Substitutions in a minibinder against a MarR-family regulator

The target was a MarR-family transcriptional regulator from Betaproteobacteria. Its binding site was a mostly helical surface that included a short loop and carried both acidic and basic side chains.

Target sequence: MSLFPPPEAAAIATGSGERFIDGYLAYLLAQASSRISHEFHREVNEAGLSVTEWRVLASLSGSAGESIGSLSQLALTKQPTLSKVVQRMEQEGLVSRTRVKADRRQTVVVLTPKGLRLTEGLRERALQHQAAVLQPFGADNARMLLGMLRELLTLHPPDLSADPGEEN

Starting minibinder, 73 residues: PLPPFDRRAAVRKAYRYGQEAPPGTSPEARRAGEELYRALNGEDEEDADLSPEQFERKARRLLDRLEEALRRQ

Binder helices 1 and 2 lay against the target's Gly48–Ser50 loop and its flanking helices. Helix 3 met target Lys78 and Pro80, and helix 4 met target Gln87 and Arg88. All structures and binding effects described here were computed, not measured. Each round made a substitution in the template, meaning the best binder so far, and was judged against it.

Round 1 made Arg7→Lys in helix 1, and predicted affinity was essentially unchanged. The arginine had formed a salt bridge with target Glu53 while lying near the like charge of target Arg88. Lysine did the same and also paired with target Glu92, so either cation seemed to serve. The template kept Arg7.

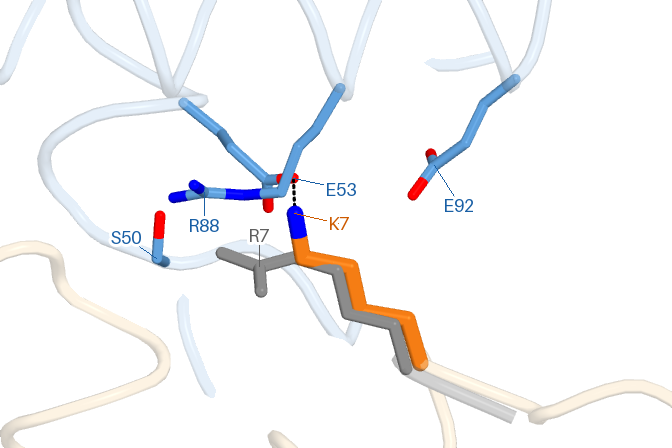
Arg7→Lys, with the old side chain in gray, the new one in orange, and target Ser50, Glu53, Arg88 and Glu92 in blue. Throughout, dashed lines are the polar contacts of just the one model drawn; only those that persist from model to model count as bonds in the text.

In round 2, Arg8→Lys at the next position decreased predicted affinity sharply. Arg8 had rested against target Gly48, hydrogen-bonded to its backbone, and formed salt bridges with target Glu53 and Glu92. With lysine, the binder could not be placed reliably. Since the charge was conserved, the loss probably reflected arginine's broad guanidinium group, which can donate hydrogen bonds in several directions.

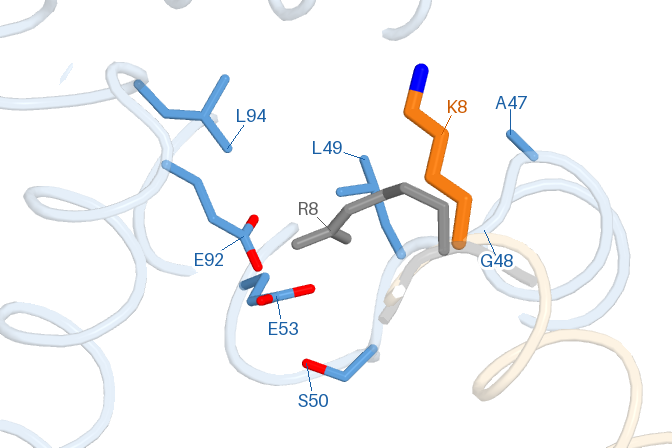
Arg8→Lys among target residues including Gly48, Glu53 and Glu92.

Round 3 tested Tyr15→Met, further along helix 1, and predicted affinity decreased. The tyrosine had lain against target Arg42 and Asn45. A flat ring may support these side chains better than flexible methionine does, though the variant gave no dependable model in which to check this.

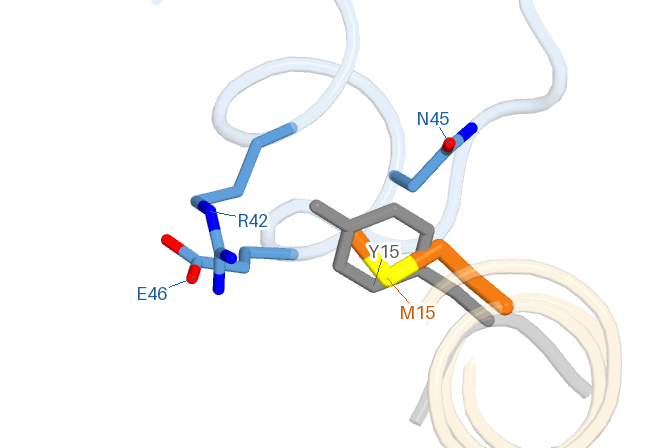
Tyr15→Met beside target Arg42, Asn45 and Glu46.

Arg8→Asn, in round 4, brought a large decrease in predicted affinity. The arrangement of the complex became uncertain. Asparagine can form hydrogen bonds, but it is short and neutral, and presumably could not replace arginine's links to target Glu53 and Glu92.

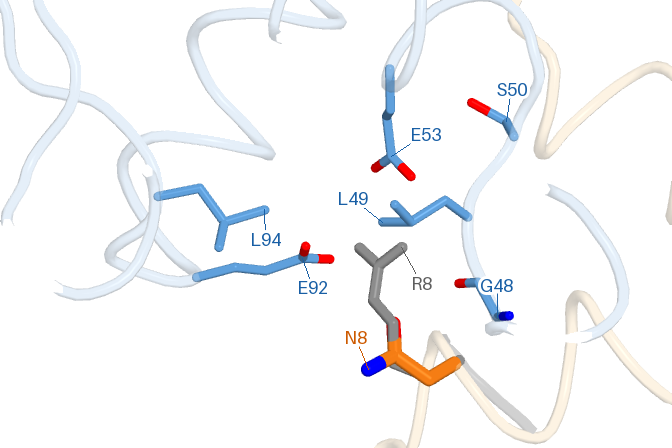
Arg8→Asn near the target's Gly48–Ser50 loop, Glu53 and Glu92.

Round 5 placed Asn41→Ile in helix 2, which decreased predicted affinity. Asn41 had touched target Ser50 and hydrogen-bonded to the backbone of target Val51, while its own backbone bonded to target Thr52. No trustworthy pose emerged for isoleucine, whose branched, nonpolar side chain was probably a poor partner for these polar groups.

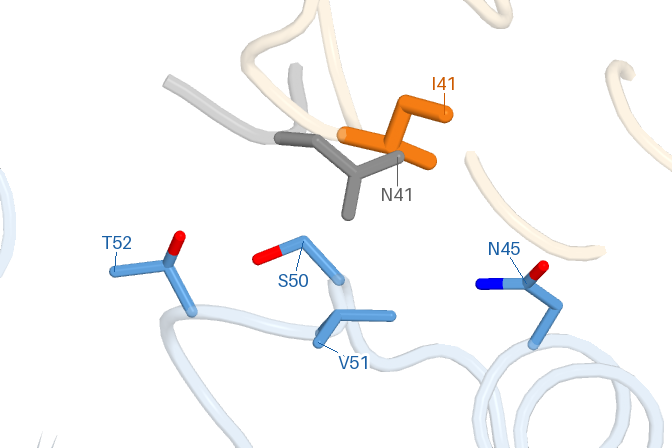
Asn41→Ile with target Asn45, Ser50, Val51 and Thr52.

With Pro52→Lys in helix 4, round 6 saw predicted affinity decrease. Proline had sat against target Gln87, whereas the lysine variant's contacts could not be assigned with confidence. Added positive charge may have been unwelcome beside the target helix bearing Lys84 and Arg88.

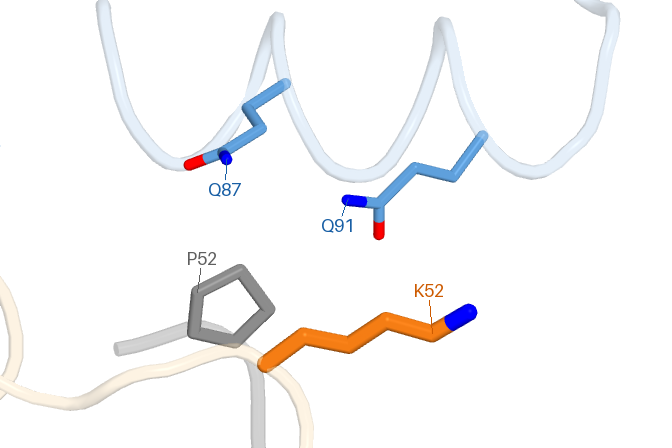
Pro52→Lys beside target Gln87 and Gln91.

Round 7 tried Pro52→Asp, and predicted affinity increased. Simple packing against target Gln87 gave way to hydrogen bonds with target Gln87 and Gln91, whose amides can donate to a carboxylate. These bonds plausibly explained the gain, although binder Glu45 also ceased to lie near the like-charged target Glu166. Asp52 entered the template.

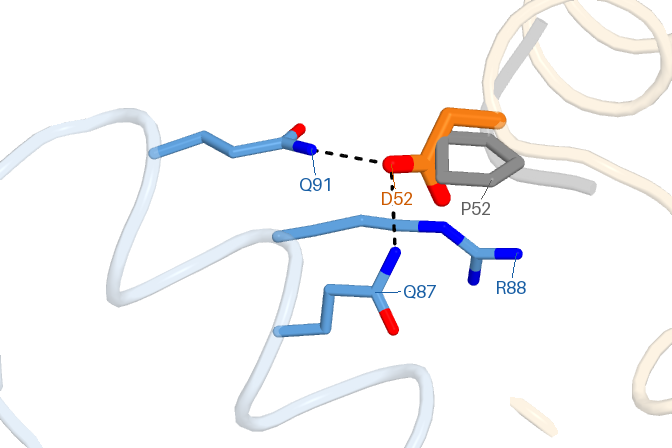
Pro52→Asp beside target Gln87, Arg88 and Gln91.

In round 8, Asn41→Asp increased predicted affinity. Aspartate preserved asparagine's packing on target Ser50 and the backbone-mediated bonds with target Val51 and Thr52, and it added hydrogen bonds to the Ser50 and Thr52 side chains. Backbone NH groups and hydroxyls at the start of a helix are a classic setting for a carboxylate, which may explain why aspartate outdid both asparagine and isoleucine. Asp41 was carried forward.

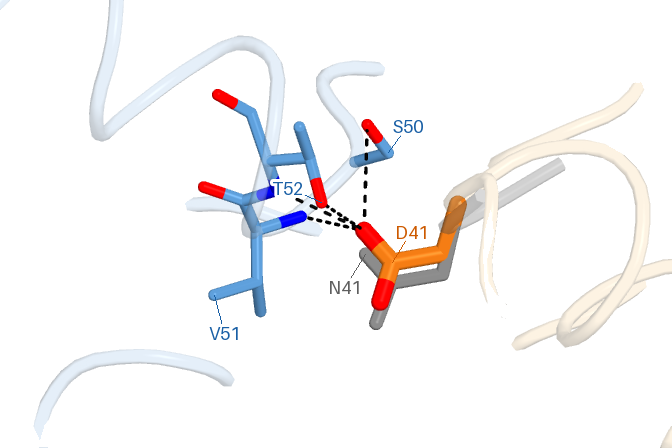
Asn41→Asp with target Ser50, Val51 and Thr52.

Round 9 introduced Glu45→Leu in helix 3, and the result was a decrease in predicted affinity. Glutamate had lain along target Lys78 and formed a salt bridge with it, while leucine only grazed target Thr81. The substitution apparently gave up a charge pair without finding a hydrophobic surface in return.

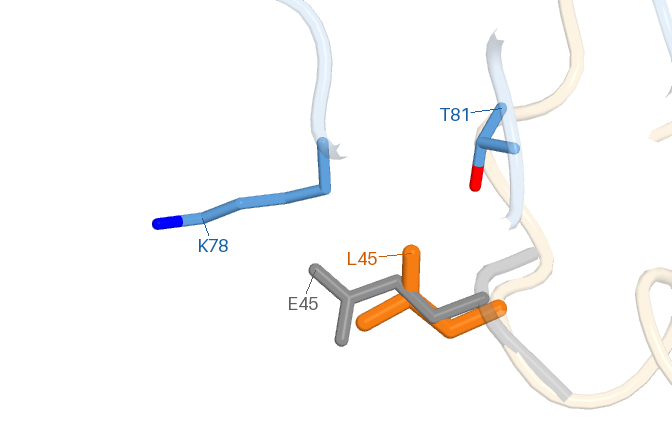
Glu45→Leu near target Lys78 and Thr81.

Asp52→Gln, in round 10, left predicted affinity about level. Glutamine kept the hydrogen bond to target Gln87, exchanged the bond to target Gln91 for one to the backbone of target Lys84, and nestled against Gln87, Arg88 and Gln91 on that helix. This suggested that hydrogen bonding mattered more here than negative charge. Asp52 stayed in the template.

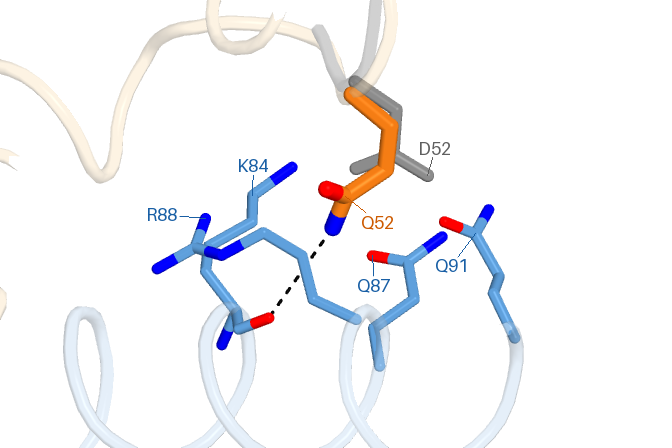
Asp52→Gln with target Lys84, Gln87, Arg88 and Gln91.

Round 11 made Leu50→Val in the loop before helix 4, with no appreciable change in predicted affinity. Both residues hydrogen-bonded to target Lys84 through their own backbone, an interaction that need not depend on the side chain. Leu50 was retained.

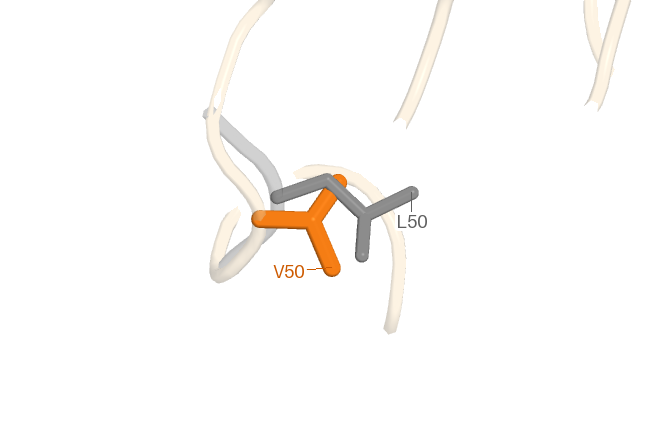
Leu50→Val, with no target residue near enough to be shown.

In round 12, Ala48→Tyr in helix 3 decreased predicted affinity. Alanine had touched target Pro80. Tyrosine kept that contact, added packing and a hydrogen bond with target Thr81, and bonded through its backbone to target Lys84. Binder Arg12 and Tyr37 gained contacts too. However, binder Asp41 lost its bond to the backbone of target Val51, and binder Glu45 no longer packed against target Lys78. The bulky ring may have shifted the binder, trading valuable contacts for lesser ones.

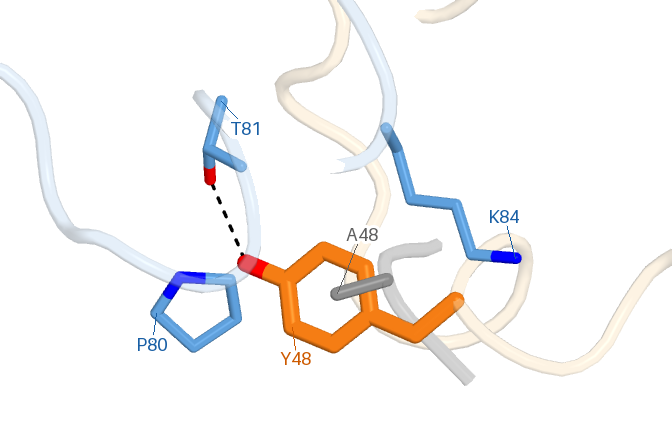
Ala48→Tyr beside target Pro80, Thr81 and Lys84.

Round 13 put Leu2→Glu in the binder's N-terminal loop, and predicted affinity held steady. Neither residue made lasting contact with the target. Binder Tyr37 gained a hydrogen bond to the backbone of target Val51 without evident benefit, and the template kept Leu2.

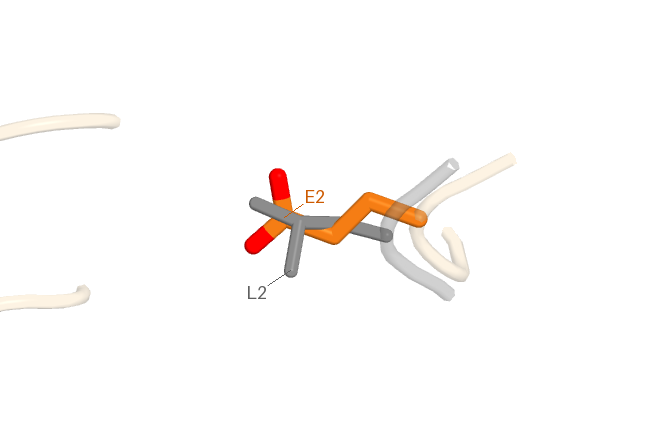
Leu2→Glu, with no target residue close enough to appear.

Phe5→Leu, in the same loop, increased predicted affinity in round 14. Neither side chain engaged the target consistently, but binder Tyr37 now leaned on target Ser50 and hydrogen-bonded to the backbone of target Val51. That bond had also appeared in round 13 without a gain, so the contacts did not fully explain the result. An indirect effect on how the binder folded or sat was possible. Leu5 joined the template.

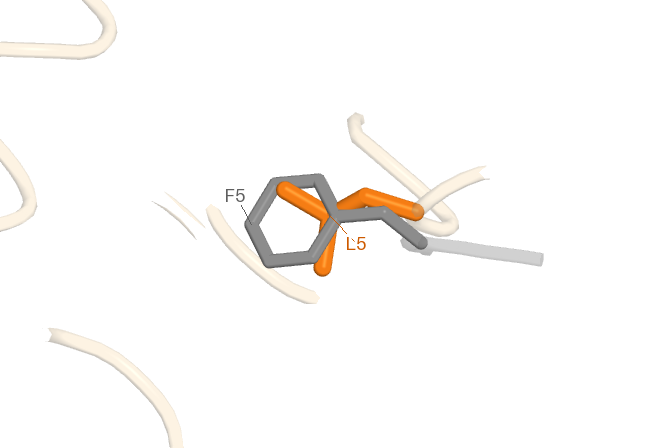
Phe5→Leu, with no target residue within drawing range.

Round 15 tested Phe55→Leu in helix 4, and predicted affinity decreased greatly. The phenyl ring had rested on target Arg88, whereas leucine found no stable partner. Binder Ala48 also left target Pro80. New contacts from Ala48's backbone to target Lys84, and from binder Arg8 to target Gly48, did not compensate. Aromatic faces pair well with arginine, so a lost cation–π or stacking interaction was a likely cause.

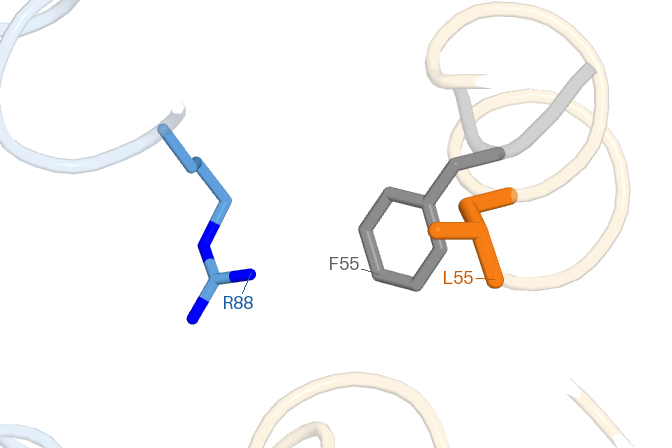
Phe55→Leu beside target Arg88.

Round 16 applied Arg8→Asn to the updated template and produced a steep decrease in predicted affinity. Arginine had still been bonded to the target's Gly48 backbone, Glu53 and Glu92, and without it the binder again had no reliable placement. The gains elsewhere had apparently not made this network dispensable.

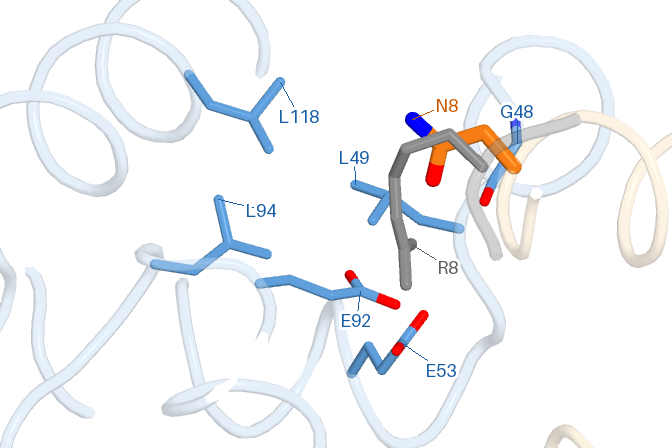
Arg8→Asn among target residues including Gly48, Leu49, Glu53 and Glu92.

In round 17, Arg8→Tyr decreased predicted affinity by a wide margin. Tyrosine lay against target Gly48 but reproduced neither the hydrogen bond to its backbone nor the salt bridges, and binder Tyr37 lost its packing with target Ser50. Taken with lysine and asparagine, this suggested that the position needed arginine's combination of charge, reach and bonding geometry.

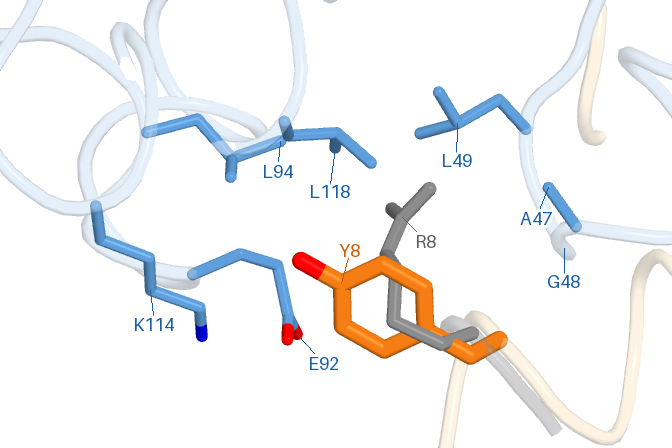
Arg8→Tyr among target residues including Gly48, Leu49 and Glu92.

Round 18 made Phe55→Trp, and predicted affinity remained much the same. Tryptophan rested on target Arg88 as phenylalanine had, while binder Arg7 was no longer close to that arginine's charge. The contrast with leucine supported a preference for an aromatic ring here. Phe55 was kept.

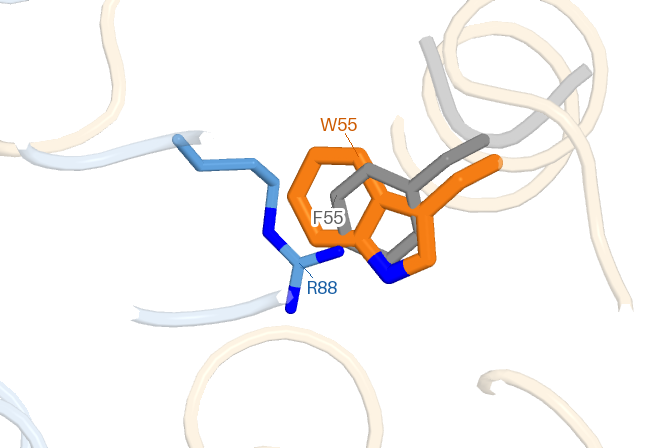
Phe55→Trp beside target Arg88.

The best design overall was the template carrying Phe5→Leu + Asn41→Asp + Pro52→Asp. Its predicted affinity had increased greatly over the starting design, and its interface was modelled with confidence.

Final sequence: PLPPLDRRAAVRKAYRYGQEAPPGTSPEARRAGEELYRALDGEDEEDADLSDEQFERKARRLLDRLEEALRRQ

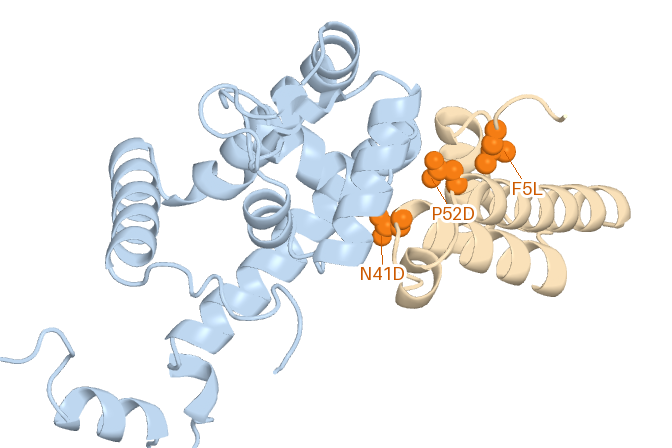
The whole final complex, with the target in pale blue, the binder in pale orange, and the substituted side chains Leu5, Asp41 and Asp52 as orange spheres.

For this target, the predictions favored above all an arginine at binder position 8, linking the target's Gly48 backbone, Glu53 and Glu92, and an aromatic ring at position 55 against target Arg88. They also favored aspartate at 41 for the target's Ser50–Thr52 segment, and aspartate or glutamine at 52 for hydrogen bonding around target Gln87. Tyrosine at 15, against target Arg42 and Asn45, glutamate at 45, against target Lys78, and a small alanine at 48, against target Pro80, were each preferred to the one alternative tried. Leucine at 5 seemed to help indirectly, while positions 2, 7 and 50 tolerated the substitutions tested.

The predictions weighed against replacing binder Arg8, even with lysine, and against giving up the rings at 15 and 55. They likewise disfavored aliphatic side chains at the polar positions 41 and 45, lysine at 52, and a bulky ring at 48, even though that ring added contacts.